User: The target is plasmid stabilization protein from Pseudomonadota: MKLSYEFNPIAEIELEQAVEYYESLLPGKGQELLDVAEEAIDFICTHPEASECRRGNIRSKVLLPAHRWHYTIHYRIKGEMILILAFAHQKQQPYYWLSRQ
The starting antibody Fv, numbered sequentially along each chain: VH: DVQLQESGPSLVKPSQTLSLTCSVTGDSIALNSWSWIRKFPGNRLEYMGYVAFDEVTGYNPSLKSRISITRDTSKNQYYLDLNSVTTEDTATYYCANSDGEYWGQGTLVTVSA VL: DIVLTQSPATLSVTPGNSVSLSCRASQSVDKYLHWYQQKSHESPRLLIKYASERASGIPSRFRGRGRGTRFRLSINSVETEDFGMYFCQQVYGHNLTFGGGTKLEIK

Folding the sequences together gives this model.
């Protein structure tokens, strides 16, 4: 069974900005990133406890393949729902999203 | 039609830096991820590292202290620098996009006194 | 690091017969595994990407399958141009390691 999910508003903006960045460089590249992100979210919703907990109840899923996409989805399980806290680029300060709910 | 061509010295002395260039035609290097791979005598392939679309690099841990991969989008080239070479770095060096679709023809580099 | 173990090291086959080459990963790489052919004095040639997708221009006699830690490359009705080295590569992580290779040779 597949859980539903919800974005923290800032995390949604982060994804939108990343998609826009790649799309501005090459038409279709932003859609490619969006497809990879949706695949990762689908994995999270299907296997919510498969990703490792790093801090408390927060889990992290790296986009694949890791050499091509340098983003991590940070999320937590809230009841039967996934709350996506961040769509974080590898070069961002670690845990900059930690206060989000 | 994308083409890759390695260039650089074929002979390097021990302790020196091996510097190679990959020239790319038919595509912009800014829009892909680019790798260096080497083949040792005995048909063993070793992945060396990449420089990605967003300029993030990833390196083989065994080379991490000696390797640098950089790019110059204005010249449509990317580069390998391997410091402090020994005779064990003698290999054929390939440039390739990281998805493995396009490869250069390879360049043999011999490290010898 | 993710270690890829290919077997057998050498596989002798008569043209027309079918073969299967094995690649085993030390940890799961999901579908993120590529197969290459390399003939003497040539660059590697991508055959299969993401475990099962044939690359452009690759004949249908080449088929990949697997997921996780166990992968196979099948060649139905081997042709004389198929002899050479075959490598798997995982593209899951940041260090995109290769297997040790299988030499396919004429029996």
């Amino acid at each position: 069974m597949k859980l539903s999910y919800e974005f923290n508003p800032i995390a949604e903006i982060e994804l939108e900005q990343a998609v826009e960045y790649y799309e501005s460089l090459l038409p279709g590249k932003g859609q490619e990133l969006l497809d990879v992100a949706e695949e990762a979210i689908d994995f999270i919703c299907t296997h919510p406890e498969a990703s490792e907990c790093r801090r408390g109840n927060i889990r992290s899923k790296v986009l694949l393949p890791a050499h091509r996409w340098h983003y991590t989805i940070h999320y937590r399980i809230k009841g039967e729902m996934i709350l996506i806290l961040a769509f974080a680029h590898q070069k961002q300060q670690p845990y900059y999203w930690l206060s989000r709910q | 039609d994308v083409q890759l061509q390695e260039s650089g010295p074929s002979l390097v002395k021990p302790s020196q830096t091996l510097s190679l260039t990959c020239s790319v035609t038919g595509d912009s290097i800014a829009l892909n991820s680019w790798s260096w791979i080497r083949k040792f005598p005995g048909n063993r392939l070793e992945y060396m590292g990449y420089v990605a679309f967003d300029e993030v690099t990833g390196y083989n841990p065994s080379l991490k202290s000696r390797i640098s991969i950089t790019r110059d989008t204005s010249k449509n080239q990317y580069y390998l620098d391997l410091n402090s070479v020994t005779t064990e770095d003698t290999a054929t060096y390939y440039c390739a996009n990281s998805d493995g679709e396009y490869w250069g023809q390879g360049t043999l580099v011999t490290v010898s006194a | 690091d993710i270690v890829l173990t290919q077997s057998p090291a050498t596989l002798s086959v008569t043209p027309g017969n079918s073969v299967s080459l094995s690649c085993r990963a030390s940890q799961s790489v999901d579908k993120y595994l590529h197969w290459y052919q390399q003939k003497s004095h040539e660059s590697p040639r991508l055959l299969i990407k993401y475990a099962s997708e044939r690359a452009s221009g690759i004949p249908s006699r080449f088929r990949g399958r697997g997921r996780g830690t166990r992968f196979r490359l099948s060649i139905n009705s081997v042709e004389t141009e198929d002899f050479g080295m075959y490598f798997c590569q995982q593209v899951y992580g940041h260090n995109l390691t290769f297997g040790g290779g299988t030499k396919l040779e004429i029996k």

Expert: Every structure and every effect on binding described here comes from computation, not experiment.

User: In the first trial, is light Y92->I + light H94->Q predicted to let the binder engage the target more strongly?

Expert: Yes, more strongly, and the pair becomes the running best. In CDR-L3, I92 keeps the tyrosine's contact with target L64 and its backbone hydrogen bond to A66. Where H94 only rests against target A66, Q94 also hydrogen-bonds to its backbone and to Q90. Light Y50 gains a bond to target R68, and light G93 one to the H67 backbone. The richer polar network may explain the gain, though neither substitution is tested alone.

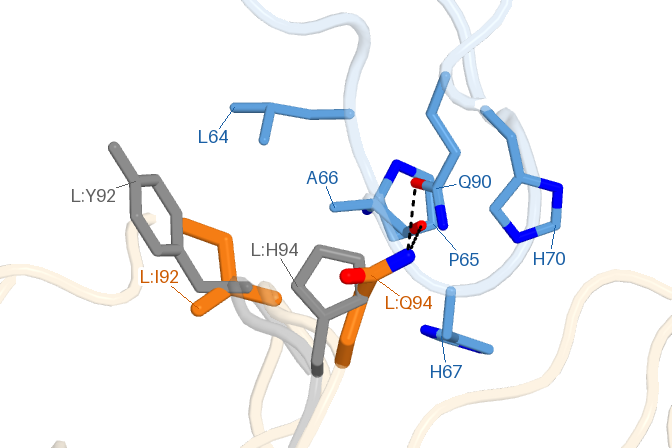
Light H94->Q and Y92->I near target L64, A66 and Q90, with old side chains gray, new ones orange and target residues blue. Each close-up shows one of several predicted models, with close polar atoms joined by dashes; a bond that most other predictions lack is treated as absent in the text.

User: Does heavy V56->S + heavy T57->S make this a better binder in the predictions?

Expert: No, a far worse one. V56 in CDR-H2 lies against target H70, Q90 and K91, while T57 has no consistent contact. The variant cannot be placed reliably on the target, so its contacts are unknown. Losing valine's nonpolar surface is a plausible cause.

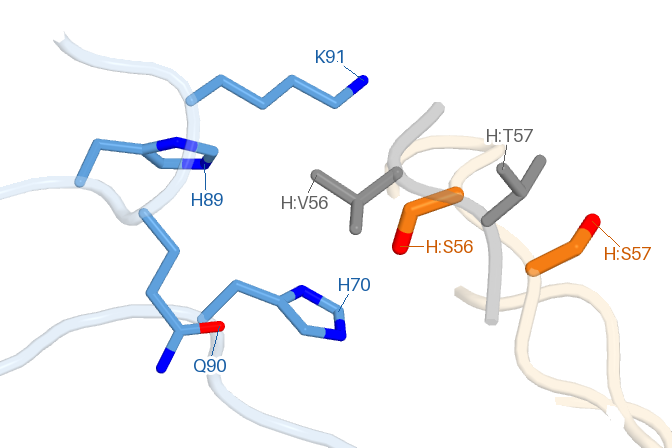
Heavy V56->S and T57->S with target H70, H89, Q90 and K91.

User: Does heavy Y50->T + light V91->Y strengthen predicted binding?

Expert: No, it gets much weaker. Heavy Y50 sets its ring against target H67 and hydrogen-bonds to H70; the short threonine holds neither. Light Y91 touches target H67 but lacks the backbone hydrogen bond V91 makes there, and light Y50 loses its bond to R68.

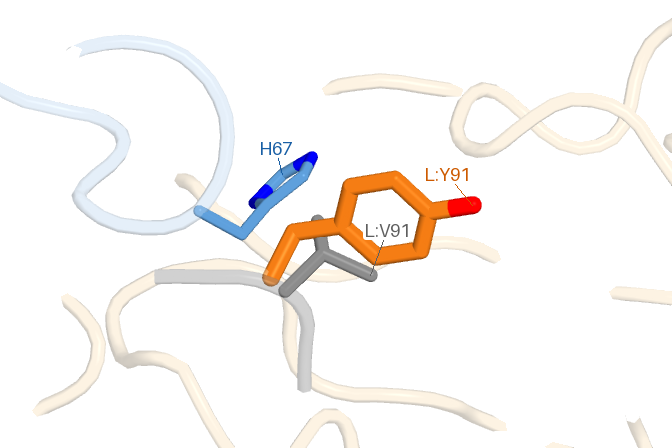
Light V91->Y beside target H67.

User: Evaluate heavy F53->I + light G93->T: is the modelled binder better, worse or equivalent?

Expert: Much better, and this is the new running best. Heavy F53 covers Y22, L25 and K29 on the target, whereas isoleucine keeps only Y22. Light T93 merely grazes target A66 and H67, without glycine's backbone bond to H67. Both positions lose contacts, so the contacts don't explain the gain.

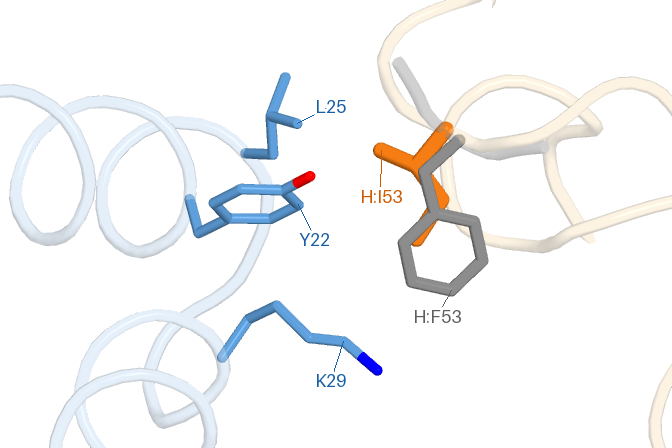
Heavy F53->I near target Y22, L25 and K29.

User: Is predicted binding preserved, improved or reduced following heavy A52->S + heavy S98->T?

Expert: Reduced, so the running best stands. Both original residues only brush the target. T98 in CDR-H3 now sits against target H67, and S52 hydrogen-bonds to H70. However, heavy Y50 and D54 lose their own bonds to H70, even as D54 picks up target Y22 and K91. The serine may be displacing better partners of that histidine.

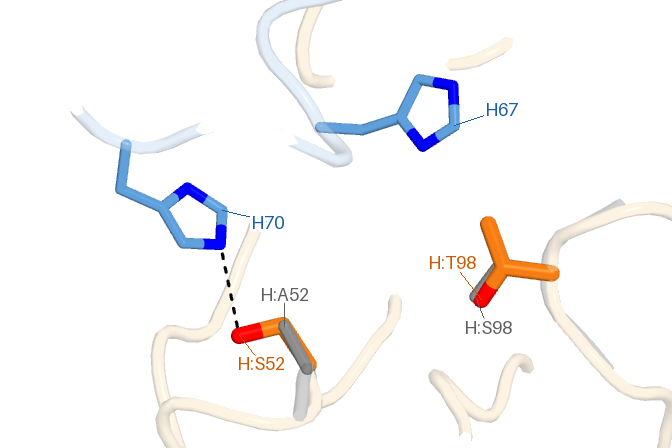
Heavy A52->S and S98->T with target H67 and H70.

User: Is heavy S28->D + heavy A52->S + heavy E55->G expected to give stronger engagement?

Expert: No, far weaker. Position 28 stays clear of the target, and 55 only skims target K91 before and after. Again S52 bonds to target H70 while heavy Y50 and D54 stop doing so. That repeat supports the idea of competition, although the flexible glycine or altered charges could add to the loss.

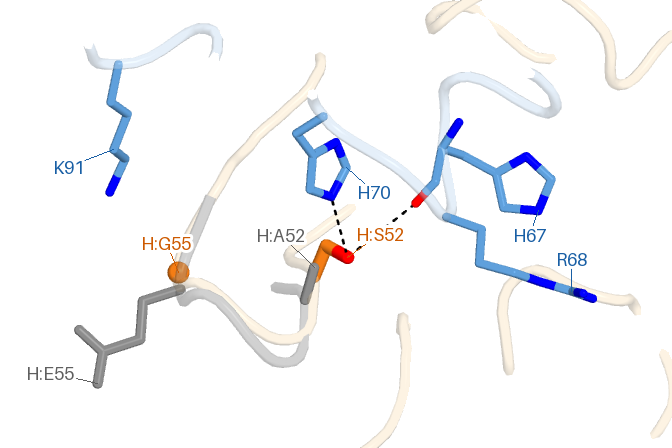
Heavy A52->S and E55->G near target H67, R68, H70 and K91.

User: Does heavy D99->N + light L96->E make a better predicted binder?

Expert: No, a much worse one. Neutral N99 gives up aspartate's salt bridge with target R68 and bonds to H67 instead. Light E96 adds a hydrogen bond to H67 where leucine offers nonpolar contact. Other heavy-chain contacts appear, but light Y50, V91 and I92 all lose hydrogen bonds. The new links apparently cannot replace the charge pair and the light chain's hold on this loop.

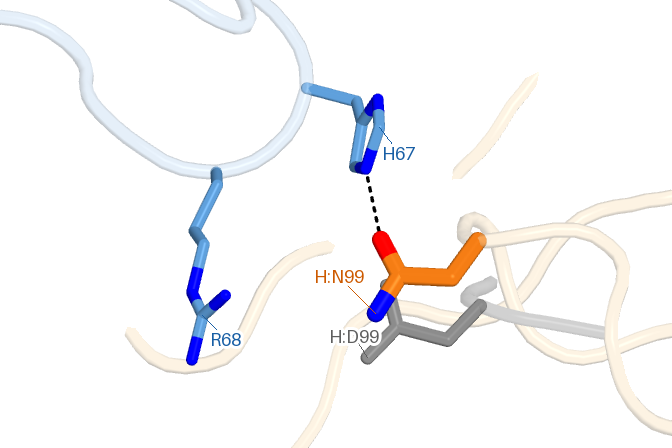
Heavy D99->N with target H67 and R68.

User: Does heavy G58->A + heavy S98->T + light D30->E strengthen binding in the model?

Expert: Yes, it does, and all three are carried forward. Position 58 stays off the target, and the longer light E30 just reaches target L64. T98, with its extra methyl, turns a glancing touch on target H67 into firm contact. Heavy Y50 and light Q94 gain bonds to the backbone of target H67 and A66, respectively. Credit cannot be divided, but T98's presence here points to S52 as the likelier problem in its earlier pairing.

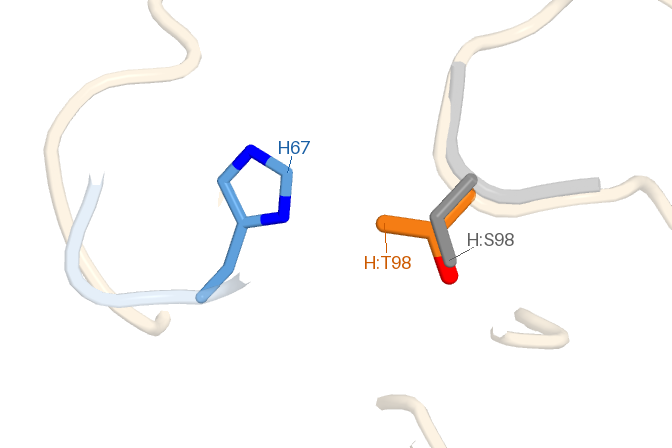
Heavy S98->T beside target H67.

User: Evaluate heavy D54->V + light E30->D: better, worse or equivalent by prediction?

Expert: Far worse. Heavy D54 in CDR-H2 hydrogen-bonds to target Y22, H70 and H89 and nestles against Y21. Valine's side chain cannot form such bonds and keeps only Y21. Light D30 withdraws from target L64, and heavy Y50 loses its H67 backbone bond. The missing carboxylate is probably the larger cost.

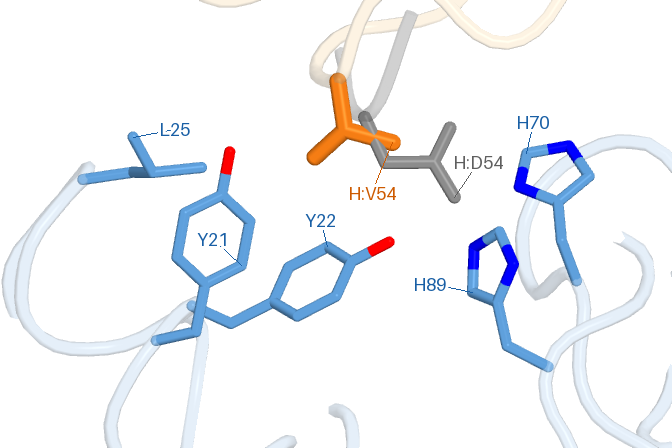
Heavy D54->V among target Y21, Y22, L25, H70 and H89.

User: Is computed binding preserved, improved or reduced following heavy A52->P + light V91->Y + light Q94->K?

Expert: Greatly reduced. P52 presses on target H70, which alanine scarcely meets, and the bulky Y91 adds contact with P65 and H67. K94 still bonds to target Q90 but not to the A66 backbone. Heavy Y50 loses its bonds to target H67 and H70, suggesting that added bulk disturbs the polar fit.

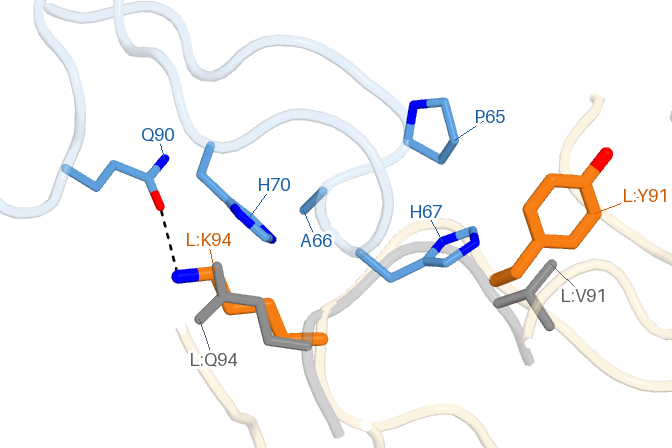
Light Q94->K and V91->Y with target P65, A66, H67, H70 and Q90.

User: Is heavy D99->Y + light Q94->R predicted to make the binder engage more strongly?

Expert: No, less strongly. Y99 lies against target H67 and R68 but cannot form the salt bridge. R94, like lysine, keeps target Q90 and loses the A66 backbone bond, perhaps because glutamine's shorter amide fits better. Heavy Y50 also drops its bond to target H67, and light Y50 its bond to R68.

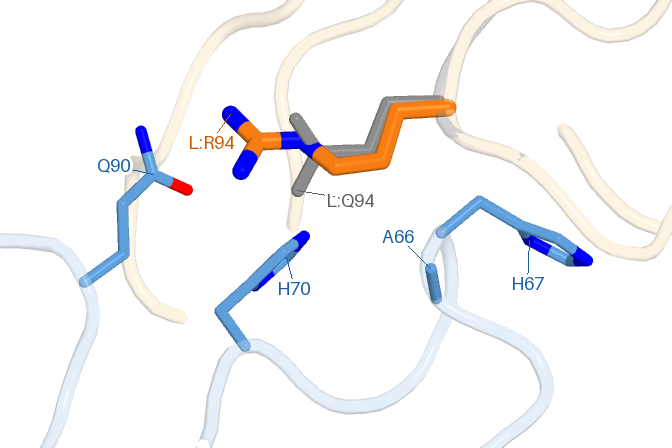
Light Q94->R near target A66, H67, H70 and Q90.

User: Does heavy D54->S + light I92->T make a better binder in the model?

Expert: No, a far worse one. Serine still bonds to target H70 but seems too short for Y22 and H89. Light T92 keeps the backbone bond to target A66 while losing isoleucine's hydrophobic contact with L64. Heavy L31, Y50 and V56 each lose a contact too.

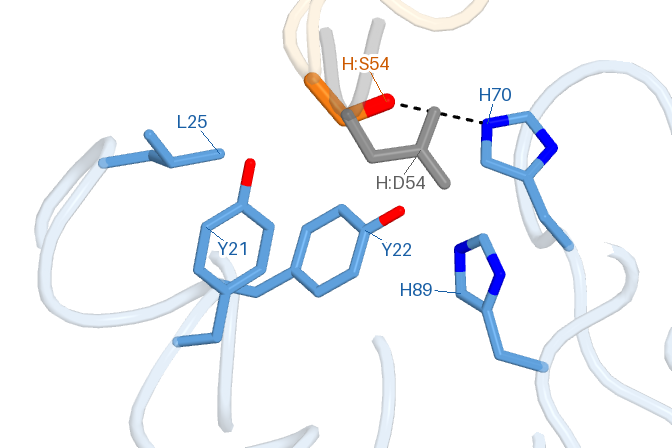
Heavy D54->S with target Y21, Y22, L25, H70 and H89.

User: Does heavy Y50->G + heavy D54->E strengthen predicted binding?

Expert: No, it weakens sharply. Glutamate retains aspartate's partners, but glycine removes everything heavy Y50 does at target H67 and H70, and light Y50 lets go of R68. Losing the heavy-chain tyrosine is a likely cause, though glutamate may contribute.

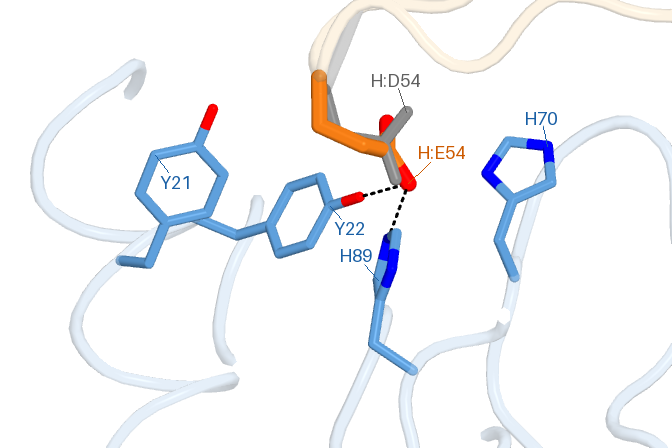
Heavy D54->E with target Y21, Y22, H70 and H89.

User: Evaluate heavy D54->M + light T93->D + light L96->P: a better, worse or equivalent predicted binder?

Expert: Much worse. Methionine leans on target Y21 and H89 and gains a backbone bond to K91, but lacks aspartate's side-chain bonds. Light position 93 remains marginal, and P96 nearly loses leucine's contact with target H67. Despite a few new contacts elsewhere, Y50 on each chain loses its hydrogen bonding to the target.

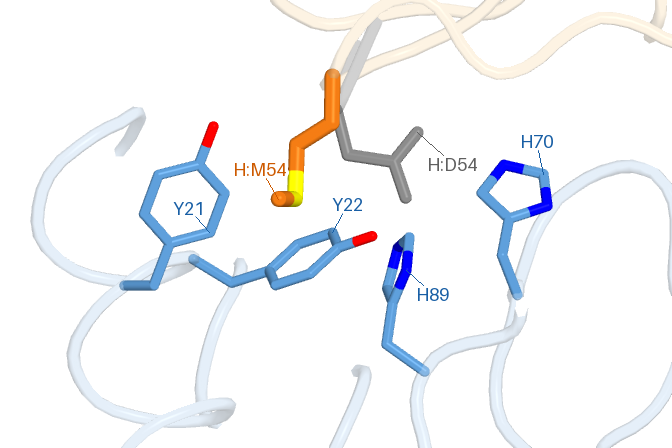
Heavy D54->M near target Y21, Y22, H70 and H89.

User: Is modelled binding preserved, improved or reduced following heavy D54->E + light I92->Y?

Expert: Strongly reduced. E54 keeps the bonds to target Y22, H70 and H89 but leaves Y21. Light Y92 touches target L64 without the A66 backbone bond, and heavy Y50 and light V91 lose bonds to H67. Either larger side chain could be shifting the fit, so glutamate is not shown to be a safe replacement.

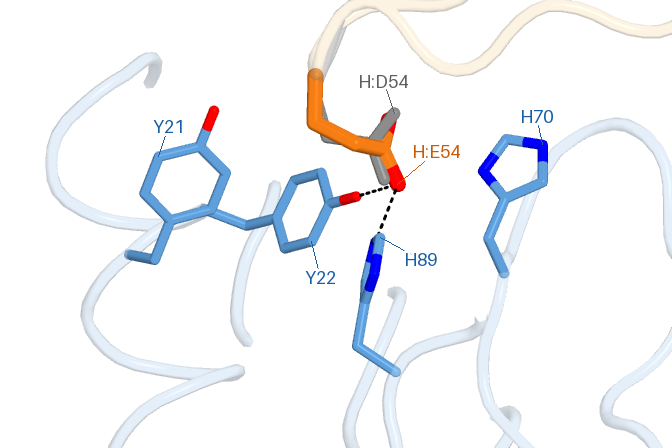
Heavy D54->E among target Y21, Y22, H70 and H89.

User: Is heavy I53->F + heavy D54->Y expected to let the binder engage more strongly?

Expert: No, far less strongly. I53 now only grazes the target helix, and phenylalanine restores contact with Y22, L25 and K29. Y54 rests on target Y21, Y22 and H89 and bonds to K91 through its backbone, but aspartate's bonds vanish. Heavy Y50 and light Q94 also lose their bonds to the target backbone. Aromatic surface appears a poor exchange for that network.

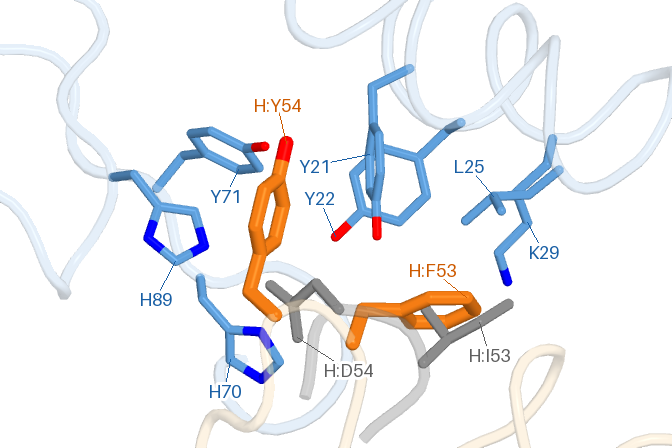
Heavy D54->Y and I53->F with target Y21, Y22, L25, K29, H70 and H89.

User: Which design is best overall?

Expert: The one from trial 8, carrying heavy F53->I + G58->A + S98->T and light D30->E + Y92->I + G93->T + H94->Q. It is predicted to bind far better than the start, with a confidently modelled interface.

Its sequence: VH: DVQLQESGPSLVKPSQTLSLTCSVTGDSIALNSWSWIRKFPGNRLEYMGYVAIDEVTAYNPSLKSRISITRDTSKNQYYLDLNSVTTEDTATYYCANTDGEYWGQGTLVTVSA VL: DIVLTQSPATLSVTPGNSVSLSCRASQSVEKYLHWYQQKSHESPRLLIKYASERASGIPSRFRGRGRGTRFRLSINSVETEDFGMYFCQQVITQNLTFGGGTKLEIK

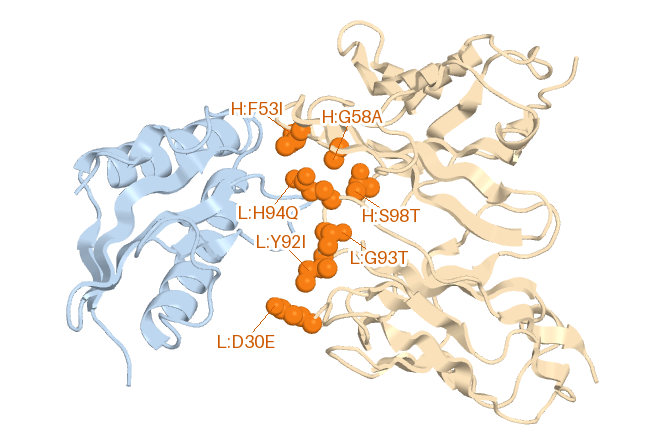
The final complex, with the target pale blue, the binder pale orange and side chains that differ from the start as orange spheres.

User: What does this target want from a binder?

Expert: The predictions favor a close polar fit around the target loop from L64 to H70, though every trial combines substitutions, so individual preferences are inferred.

On the heavy chain, they favor aspartate at 54 for target Y22, H70 and H89, tyrosine at 50 for H67 and H70, and aspartate at 99 for R68. Compact side chains fill in: valine at 56 against target H70 and K91, threonine at 98 against H67, and alanine at 52, which leaves H70 to its neighbors. Isoleucine suffices at 53.

On the light chain, they favor Y32 and I92 against target L64, glutamine at 94 for the A66 backbone and Q90, V91 and L96 at H67, and Y50 bonded to R68.

They argue against replacing either aspartate, shrinking heavy Y50 or V56, placing serine or proline at heavy 52, and putting tyrosine at light 91 or a long cation at light 94. Added contacts generally fare poorly when they cost the existing hydrogen bonds to target H67 and H70.